Nanobody variants against a calcineurin-like phosphoesterase

The target is a calcineurin-like phosphoesterase domain-containing protein from Bacillota, possibly a single domain of it.

Target sequence: MNIFAIGDLHLSFANPKPMDVFGDNWSDHPEKIRAAWESAVAPEDLVLIPGDISWAMYLEEAKQDLDYVASLPGTKVMIRGNHDYWWASVSKVRKALHPSIHVLQNDAITIGDVTIAGARGWDCPGGYMFDEHDRKVYEREVLRLQMSLDAAMKQKAKHLYVMLHYPPTNEKHQSSGFLEVLAQYPVDKVIYGHLHGKEGHRHALEGVHHGIEFHLTACDYLEFAPLKLT

Starting nanobody, numbered sequentially along the chain: DVQLVESGGGLVQPGGSLRLSCAASGFTFEIDIMGWFRQAPGKEREFIGAINGDTGSAFYAVSVKGRFTISRDNSKNTLYLQMNSLRPEDTAVYYCAALQQEIVPGNWNNYWGQGTLVTVSS

Predicted structure:
């Protein structure tokens, strides 16, 4: 079983939303993603999708986007991103999913010899525009990550991977509550998304830091092909 | 009208046990996280533990891990805090909290009970 990652699919089949505001490379991105995914991913493989799956406002509208994801090879594990408005009730989302798609919220899942934990995350302190509303959201997301990782530790897998939708740090790579939590657990890899375009990609946290391997996996950063982690 | 009503607080000797209850009512929405906080005199509110509303999995602060247990009775819509091996430093007002499942993007509320006093003293 190989493990891949690709996030920020930004699907919108029911009510098309142009992604070319981020660059012309987004043209026909669902077809680019499908072609690369079908070429690389086997039916027995795992694909991690760290948020921003669909622009849909409601779960019923998101069904076309979820059907697209279900039609792709492999088992999928997803977390909520900041634009996944359709994901308003995790219990209703789980009832609507094809069996090949799993979602995480305050929990963890083991597939093969790997446990997957994750949380949406949020903007970290030290940013120019970080306010009291951001602090409230940030603190709740740190708690979500703690709950997910604690649930993962009750599952005795050999490897531990973490999905975040937001980067675990600010653009200066300063310490954060997310990095502090990650350091308390035997985390092998952290994958995340959210950062788009040349400016967003400029300060991505990549490589091994404090024994943890970090990857930005936003689909435009990956040139619309799943990143092989194994 | 959302209501969280704590009960079961009181005076207990060191080493003793106490069980707190939180009756939840009036929710017309999915609860994401339920949990317990406490506030000792002159101190900031401290997180004790939380339970995942969907899976029932619980997480505890280091200060209480192994001594406190959170459980939920879905048939009574009640959250419990079992406190064992109580110490004088556990003296505080204990609050039940419910964190709303995010229904509208960026819009959620935290709901708090009025608190119940626990005093651990000889």
């Amino acid at each position: 079983m190989n493990i891949f990652a690709i996030g920020d699919l930004h699907l919108s089949f029911a009510n098309p939303k142009p992604m070319d505001v981020f660059g012309d490379n987004w043209s026909d991105h669902p077809e680019k993603i499908r072609a690369a995914w079908e070429s690389a991913v086997a039916p027995e493989d795992l694909v991690l999708i760290p948020g921003d799956i669909s622009w849909a406002m409601y779960l019923e509208e998101a069904k076309q986007d979820l059907d697209y994801v279900a039609s792709l090879p492999g088992t999928k594990v997803m977390i909520r991103g900041n634009h996944d408005y359709w994901w308003a009730s995790v219990s209703k989302v789980r009832k609507a999913l094809h069996p090949s798609i799993h979602v995480l919220q305050n929990d963890a899942i083991t597939i093969g010899d790997v446990t997957i934990a994750g949380a949406r995350g949020w903007d970290c302190p030290g940013g120019y525009m970080f306010d009291e509303h951001d602090r409230k959201v940030y603190e709740r997301e740190v708690l979500r990550l703690q709950m997910s990782l604690d649930a993962a530790m009750k599952q005795k897998a050999k490897h531990l991977y973490v999905m975040l939708h937001y980067p675990p740090t600010n653009e200066k790579h300063q310490s954060s509550g997310f990095l502090e939590v990650l350091a308390q657990y035997p985390v092998d890899k952290v994958i995340y998304g959210h950062l788009h375009g040349k400016e967003g990609h400029r300060h991505a946290l990549e490589g091994v830091h404090h024994g943890i391997e970090f990857h930005l996996t936003a689909c435009d950063y990956l040139e619309f092909a799943p990143l092989k982690l194994t | 009208d959302v209501q969280l009503v704590e009960s079961g607080g009181g005076l207990v000797q060191p080493g003793g046990s106490l069980r707190l209850s939180c009756a939840a009512s009036g929710f017309t929405f999915e609860i994401d996280i339920m949990g317990w906080f406490r506030q000792a005199p002159g101190k900031e509110r401290e997180f004790i533990g939380a339970i995942n509303g969907d899976t029932g999995s619980a997480f505890y602060a280091v200060s209480v891990k192994g001594r406190f247990t959170i459980s939920r009775d879905n048939s009574k819509n009640t959250l419990y805090l079992q406190m064992n091996s109580l110490r004088p430093e556990d003296t505080a007002v204990y609050y039940c909290a419910a964190l709303q499942q995010e229904i509208v993007p960026g819009n959620w509320n935290n709901y708090w009970g009025q608190g119940t006093l626990v005093t651990v003293s000889s």

All structures here are modeled, and every effect on binding is a prediction drawn from them, not a measurement.

If Asn110Asp were made in the binder's CDR3, binding would be expected to improve. Asn110 only grazes target Arg140, whereas the aspartate forms a salt bridge with it. A negative charge beside this basic residue plausibly explains the gain, although other contacts also shift: binder Asp32 gives up its own bridge to Arg140, and binder Gln101 trades a hydrogen bond with target Gln105 for one with Glu141. This variant becomes the incumbent.

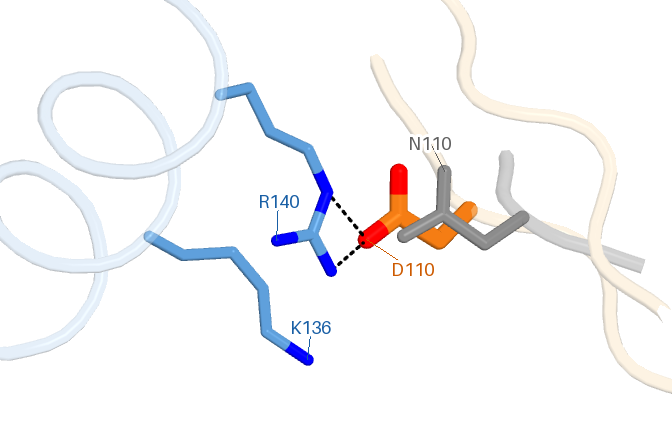
Asn110Asp beside target Lys136 and Arg140, with the old side chain gray, the new one orange and target residues blue. Dashes in these pictures mark polar contacts in a single prediction; the text follows the consensus of the predictions, so the two can differ.

With Gln100Glu installed in CDR3, the nanobody is predicted to be a far inferior binder. Gln100 lightly brushes target Arg144, while Glu100 makes a backbone hydrogen bond to target Arg140 and finds no salt bridge for its charge. Binder Glu30 and Ser57 lose hydrogen bonds to target Val90 and Lys154, but other contacts form, so the size of the drop is unexplained. The incumbent stays.

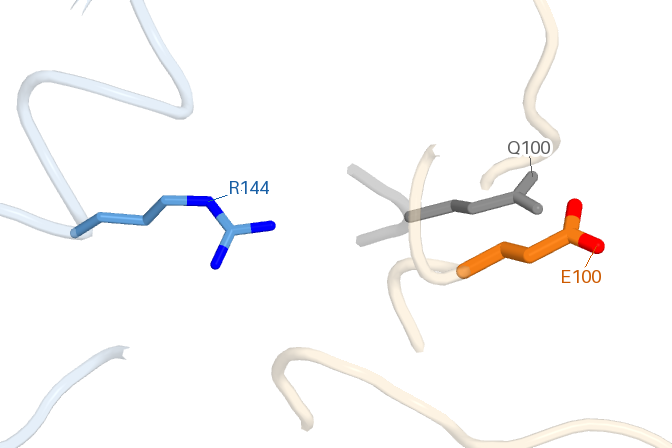
Gln100Glu shown with target Arg144.

For Asp32Ala + Ile51Val + Asn52Phe + Phe59Trp, predicted affinity is sharply down, and the binder cannot be placed reliably. In the incumbent, CDR1 Asp32 bridges to target Arg144 and hydrogen bonds to target Gln105 and Asn106, whose backbones also engage CDR2 Asn52. Binder Phe59 lies against target Leu143, Gln146, Met147 and Asp150, while binder Ile51 hardly reaches Met147. Removing the polar network is a likely cause, but the four substitutions cannot be separated.

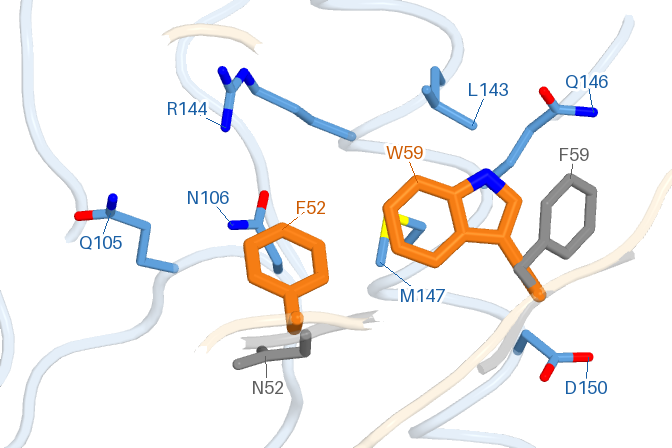
Phe59Trp and Asn52Phe laid onto the incumbent's pose, near target Gln105, Asn106, Leu143 and Met147.

Leu99Gln seems to leave predicted affinity about intact. In CDR3, Leu99 rests against target Arg140 and makes a backbone hydrogen bond to Arg144. Glutamine keeps the packing and hydrogen bonds to Arg140 instead. An arginine offers both an aliphatic stem and a polar tip, which may be why either side chain fits. The incumbent keeps leucine.

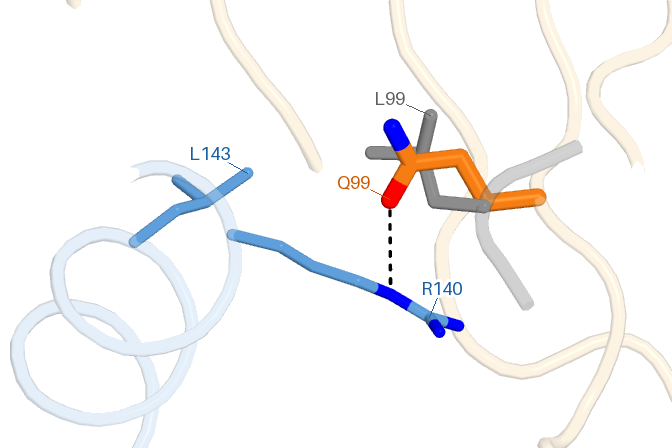
Leu99Gln shown with target Arg140 and Leu143.

If Asp32Thr were made, modeled binding would be severely compromised. The aspartate's links to target Gln105, Asn106 and Arg144 disappear, threonine finds no lasting partner, and the binder adopts a different pose. This single substitution suggests that the CDR1 carboxylate helps set the binder's orientation, a job that a neutral, branched side chain does poorly.

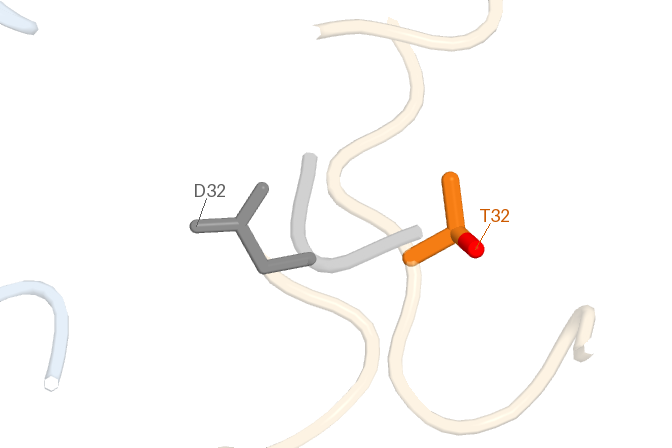
Asp32Thr, with the incumbent laid onto the variant's pose.

With Ile33Arg + Leu99Arg installed, the nanobody is expected to bind far more weakly, and no dependable complex emerges. CDR1 Ile33 normally sits against target Asn106, Arg144 and Met147, and CDR3 Leu99 against target Arg140. Both substitutions bring long, positive side chains toward target arginines, so repulsion and crowding are reasonable suspects.

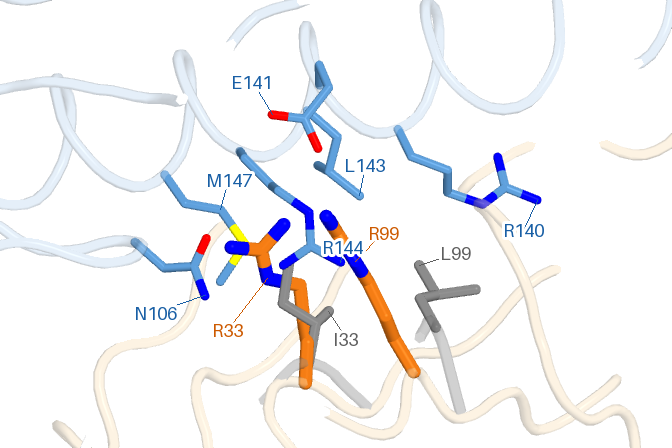
Ile33Arg + Leu99Arg laid onto the incumbent's pose, near target Asn106, Arg140, Arg144 and Met147.

For Asp32Glu + Ile103Asp, computed affinity falls steeply. Glu32 forms salt bridges with target Arg140 and Arg144 and keeps the hydrogen bond to Asn106, but loses the one to Gln105. In CDR3, Asp103 retains the backbone bond to target Arg80 while giving up isoleucine's contact with Ala88. Binder Glu30 and Ile33 also shed contacts. The longer acid may displace CDR1, though this pair does not isolate that effect.

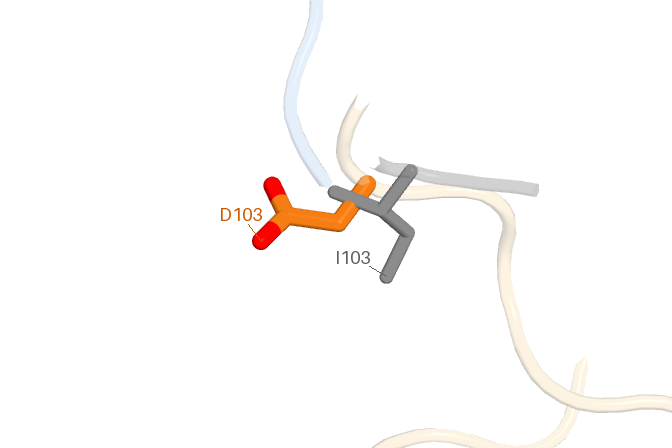
Ile103Asp, with the incumbent laid onto the variant's pose.

Glu30Val + Phe59Thr + Gln100Asp + Asp110Tyr appears to diminish predicted affinity greatly. Val30 still touches target Ser89 but lacks glutamate's hydrogen bonds to Ser89, Val90 and Ser91. Thr59 gains a hydrogen bond to target Asp150 but no longer covers Leu143. Asp100 adds a backbone bond to target Arg140, while Tyr110 forfeits the salt bridge to that arginine. Binder Asp54 also loses its bridge to target Arg94, so the cost may be spread over all three loops.

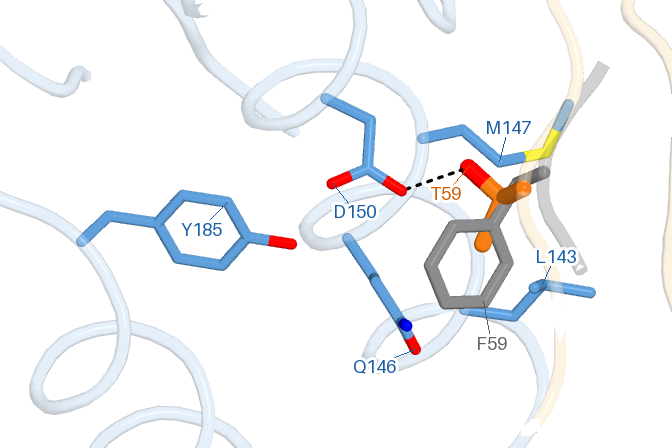
Phe59Thr shown with target Leu143, Gln146, Met147, Asp150 and Tyr185.

If Glu30Met + Asn52Arg + Gln101Glu + Trp108Glu were made, binding would be expected to suffer badly. The model settles on no trustworthy pose, leaving only the old contacts to interpret. Binder Glu30 and Asn52 supply hydrogen bonds, binder Gln101 bonds to target Arg80 and Glu141, and binder Trp108 covers target His133, Lys136 and Val137. An acid at 101 could repel Glu141, and one at 108 removes a broad aromatic surface.

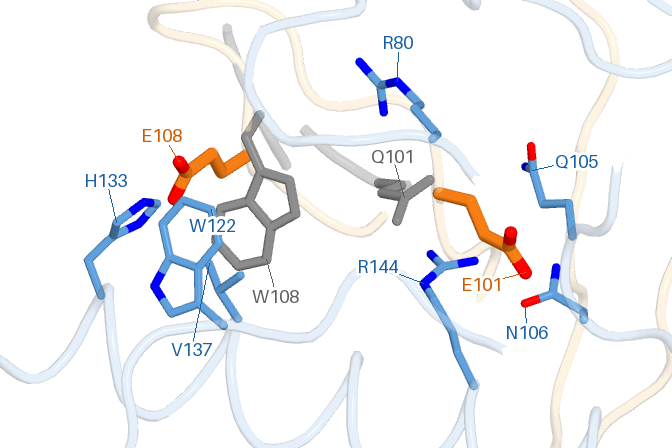
Gln101Glu and Trp108Glu laid onto the incumbent's pose, near target Arg80, Gln105, His133, Val137 and Arg144.

With Glu30Gln + Ser57Tyr + Phe59Asn + Gln101Tyr installed, the prediction is a much poorer binder whose placement is uncertain. The set neutralizes Glu30, replaces the serine that bonds to target Lys154, and takes the ring away from target Leu143 and Met147. It also puts a bulky tyrosine where Gln101 fits against target Arg120 and Arg144. Any of these could contribute.

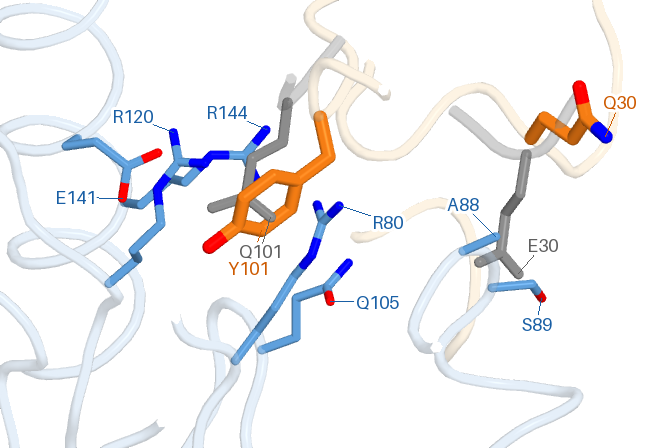
Gln101Tyr and Glu30Gln shown with target Arg80, Ser89, Arg120, Glu141 and Arg144.

For Pro105Leu, modeled affinity is far lower. This CDR3 proline touches target Tyr85, and leucine extends that contact to Asn82 and Trp122. Elsewhere binder Asp32 gains contacts, while binder Ile33 and Gln101 lose some packing. The contacts do not explain so large a loss. Proline restricts the backbone, so its value may lie in holding the loop's shape.

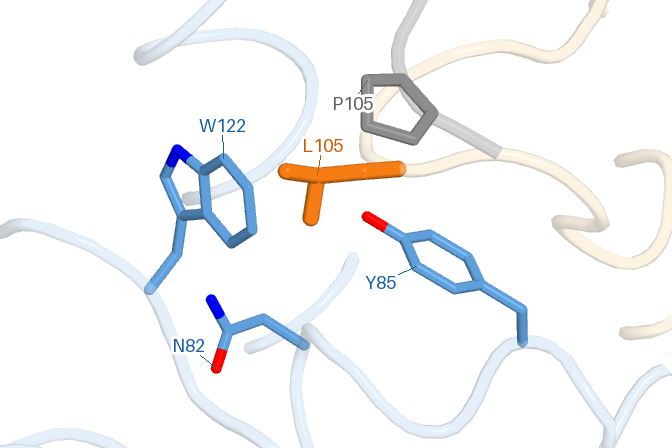
Pro105Leu shown with target Asn82, Tyr85 and Trp122.

Asp32Tyr + Ile33Trp + Ala50Met + Asn52His seems to cut predicted affinity drastically and yields no credible docking. All four side chains grow, in a region where the originals already meet target Gln105, Asn106, Arg144 and Met147. Overcrowding is plausible, as is a penalty for again removing the binder's Asp32 carboxylate.

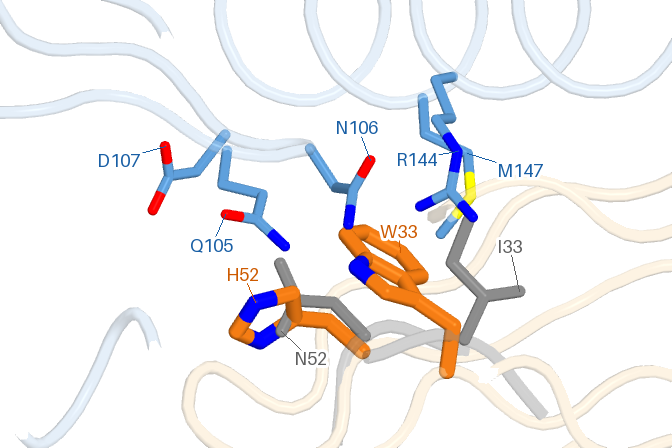
Ile33Trp and Asn52His laid onto the incumbent's pose, near target Gln105, Asn106, Asp107, Arg144 and Met147.

If Ala50Tyr were made alone, predicted binding would be heavily impaired, with no well-defined pose. The methyl group of this CDR2 alanine already touches target Met147. There is probably too little room for a phenol ring, even though aromatic groups often pair well with methionine. The incumbent still carries only Asn110Asp.

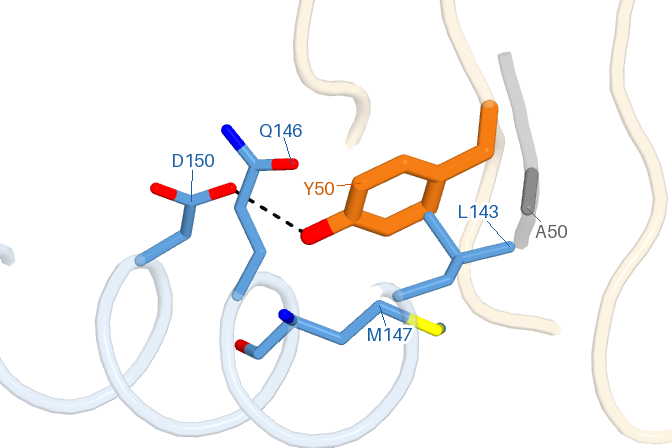
Ala50Tyr shown with target Leu143, Gln146, Met147 and Asp150.

With Ile31Leu + Asp32Glu + Pro105Gly + Trp108Phe installed, the nanobody is computed to be a far weaker binder. Neither residue at binder position 31 holds a stable target contact. Glu32 keeps target Gln105 and Arg144 but loses Asn106, and binder Glu30 again sheds contacts. Gly105 leaves target Tyr85, while Phe108 keeps target Lys136 and Val137 and exchanges His133 for Arg140. A displaced CDR1 or a looser CDR3 would each fit the earlier variants.

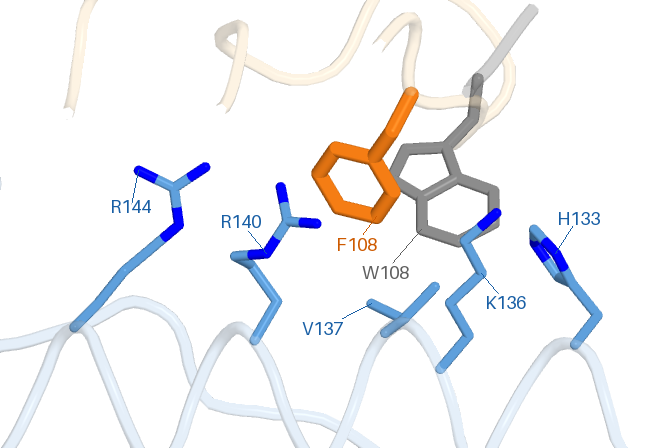
Trp108Phe shown with target His133, Lys136, Val137, Arg140 and Arg144.

For Leu99Phe + Ile103Asp + Val104Asn + Trp108Phe, all in CDR3, predicted affinity is up. Phe99 keeps leucine's packing against target Arg140 without the backbone bond to Arg144, and Phe108 again shifts from target His133 to Arg140. Asp103 holds the backbone bond to target Arg80 but leaves Ala88. Asn104, like valine, only skims target Tyr85, and also brushes Arg80. Binder Glu102 gains a salt bridge to target Arg120, though it comes close to the like charge of Glu141. Two rings against Arg140 may be favorable, but no single substitution can take the credit. All four enter the incumbent.

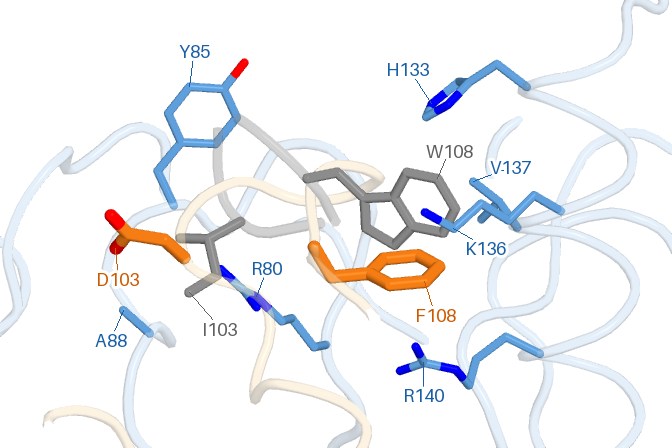
Trp108Phe and Ile103Asp shown with target Arg80, Ala88, Lys136, Val137 and Arg140.

Gln100Glu, made on this new background, seems to leave computed affinity essentially unchanged. A faint contact with target Arg140 becomes a backbone hydrogen bond, and nothing else changes at the interface. The same bond accompanied a large loss earlier, so the effect of this acid probably depends on the surrounding loop. The incumbent keeps glutamine.

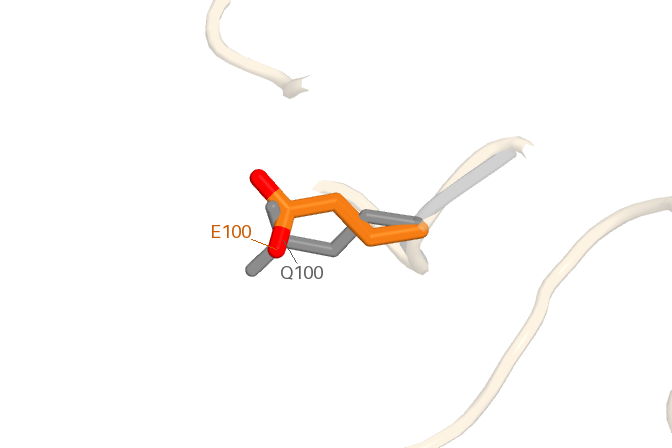
Gln100Glu in the binder's CDR3.

If Ala58Pro + Asp103Ile were made, binding would be expected to strengthen. In CDR2, Ala58 scarcely reaches target Asp150 and Lys154, whereas Pro58 accepts a backbone hydrogen bond from Lys154. Restoring Ile103 preserves the backbone bond to target Arg80. Binder Asp32 adds a backbone bond to target Asn106 and binder Asp54 meets target Val90, while binder Glu30 loses a bond to target Ser91. Proline may steady its segment, but the return of isoleucine could matter as much. Both are carried forward.

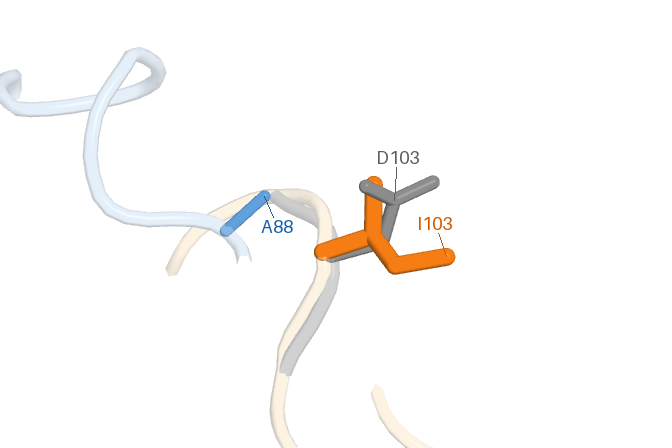
Asp103Ile shown with target Ala88.

This last incumbent is the best design overall, with a confidently modeled interface and far better predicted binding than the start. It carries Ala58Pro + Leu99Phe + Val104Asn + Trp108Phe + Asn110Asp.

Final sequence: DVQLVESGGGLVQPGGSLRLSCAASGFTFEIDIMGWFRQAPGKEREFIGAINGDTGSPFYAVSVKGRFTISRDNSKNTLYLQMNSLRPEDTAVYYCAAFQQEINPGNFNDYWGQGTLVTVSS

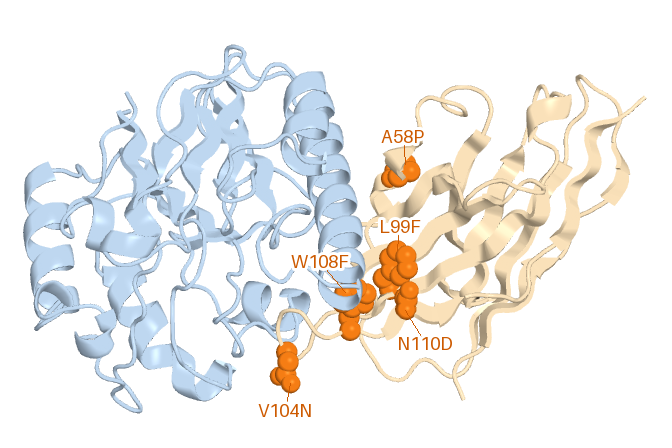
The final complex, with the target pale blue, the binder pale orange and side chains that differ from the start as orange spheres.

The predictions favor a binder that meets this target's basic residues with well-placed acids. The clearest case is binder Asp32, which engages target Gln105, Asn106, Arg140 and Arg144. Aspartate is also favored at binder position 110, where it pairs initially with target Arg140 and, in the final model, with Lys136. Binder Asp54 and Glu102 bridge to target Arg94 and Arg120, and binder Glu30, Asn52 and Gln101 supply hydrogen bonds, though none of these five is tested alone.

For packing, the best model places binder Ile33, Phe59 and framework Phe47 on the target's Leu143 and Met147 patch, and binder Phe99 and Phe108 against target Arg140. The predictions prefer a small residue at binder position 50 and proline at 105, and support Pro58 and Ile103 as a pair. They disfavor replacing Asp32, even with glutamate in the combinations tried, as well as putting a bulky ring at 50 or arginines at 33 and 99 together. An extra acid at 100 is at best neutral, so negative charge appears to help only where it has a suitable partner.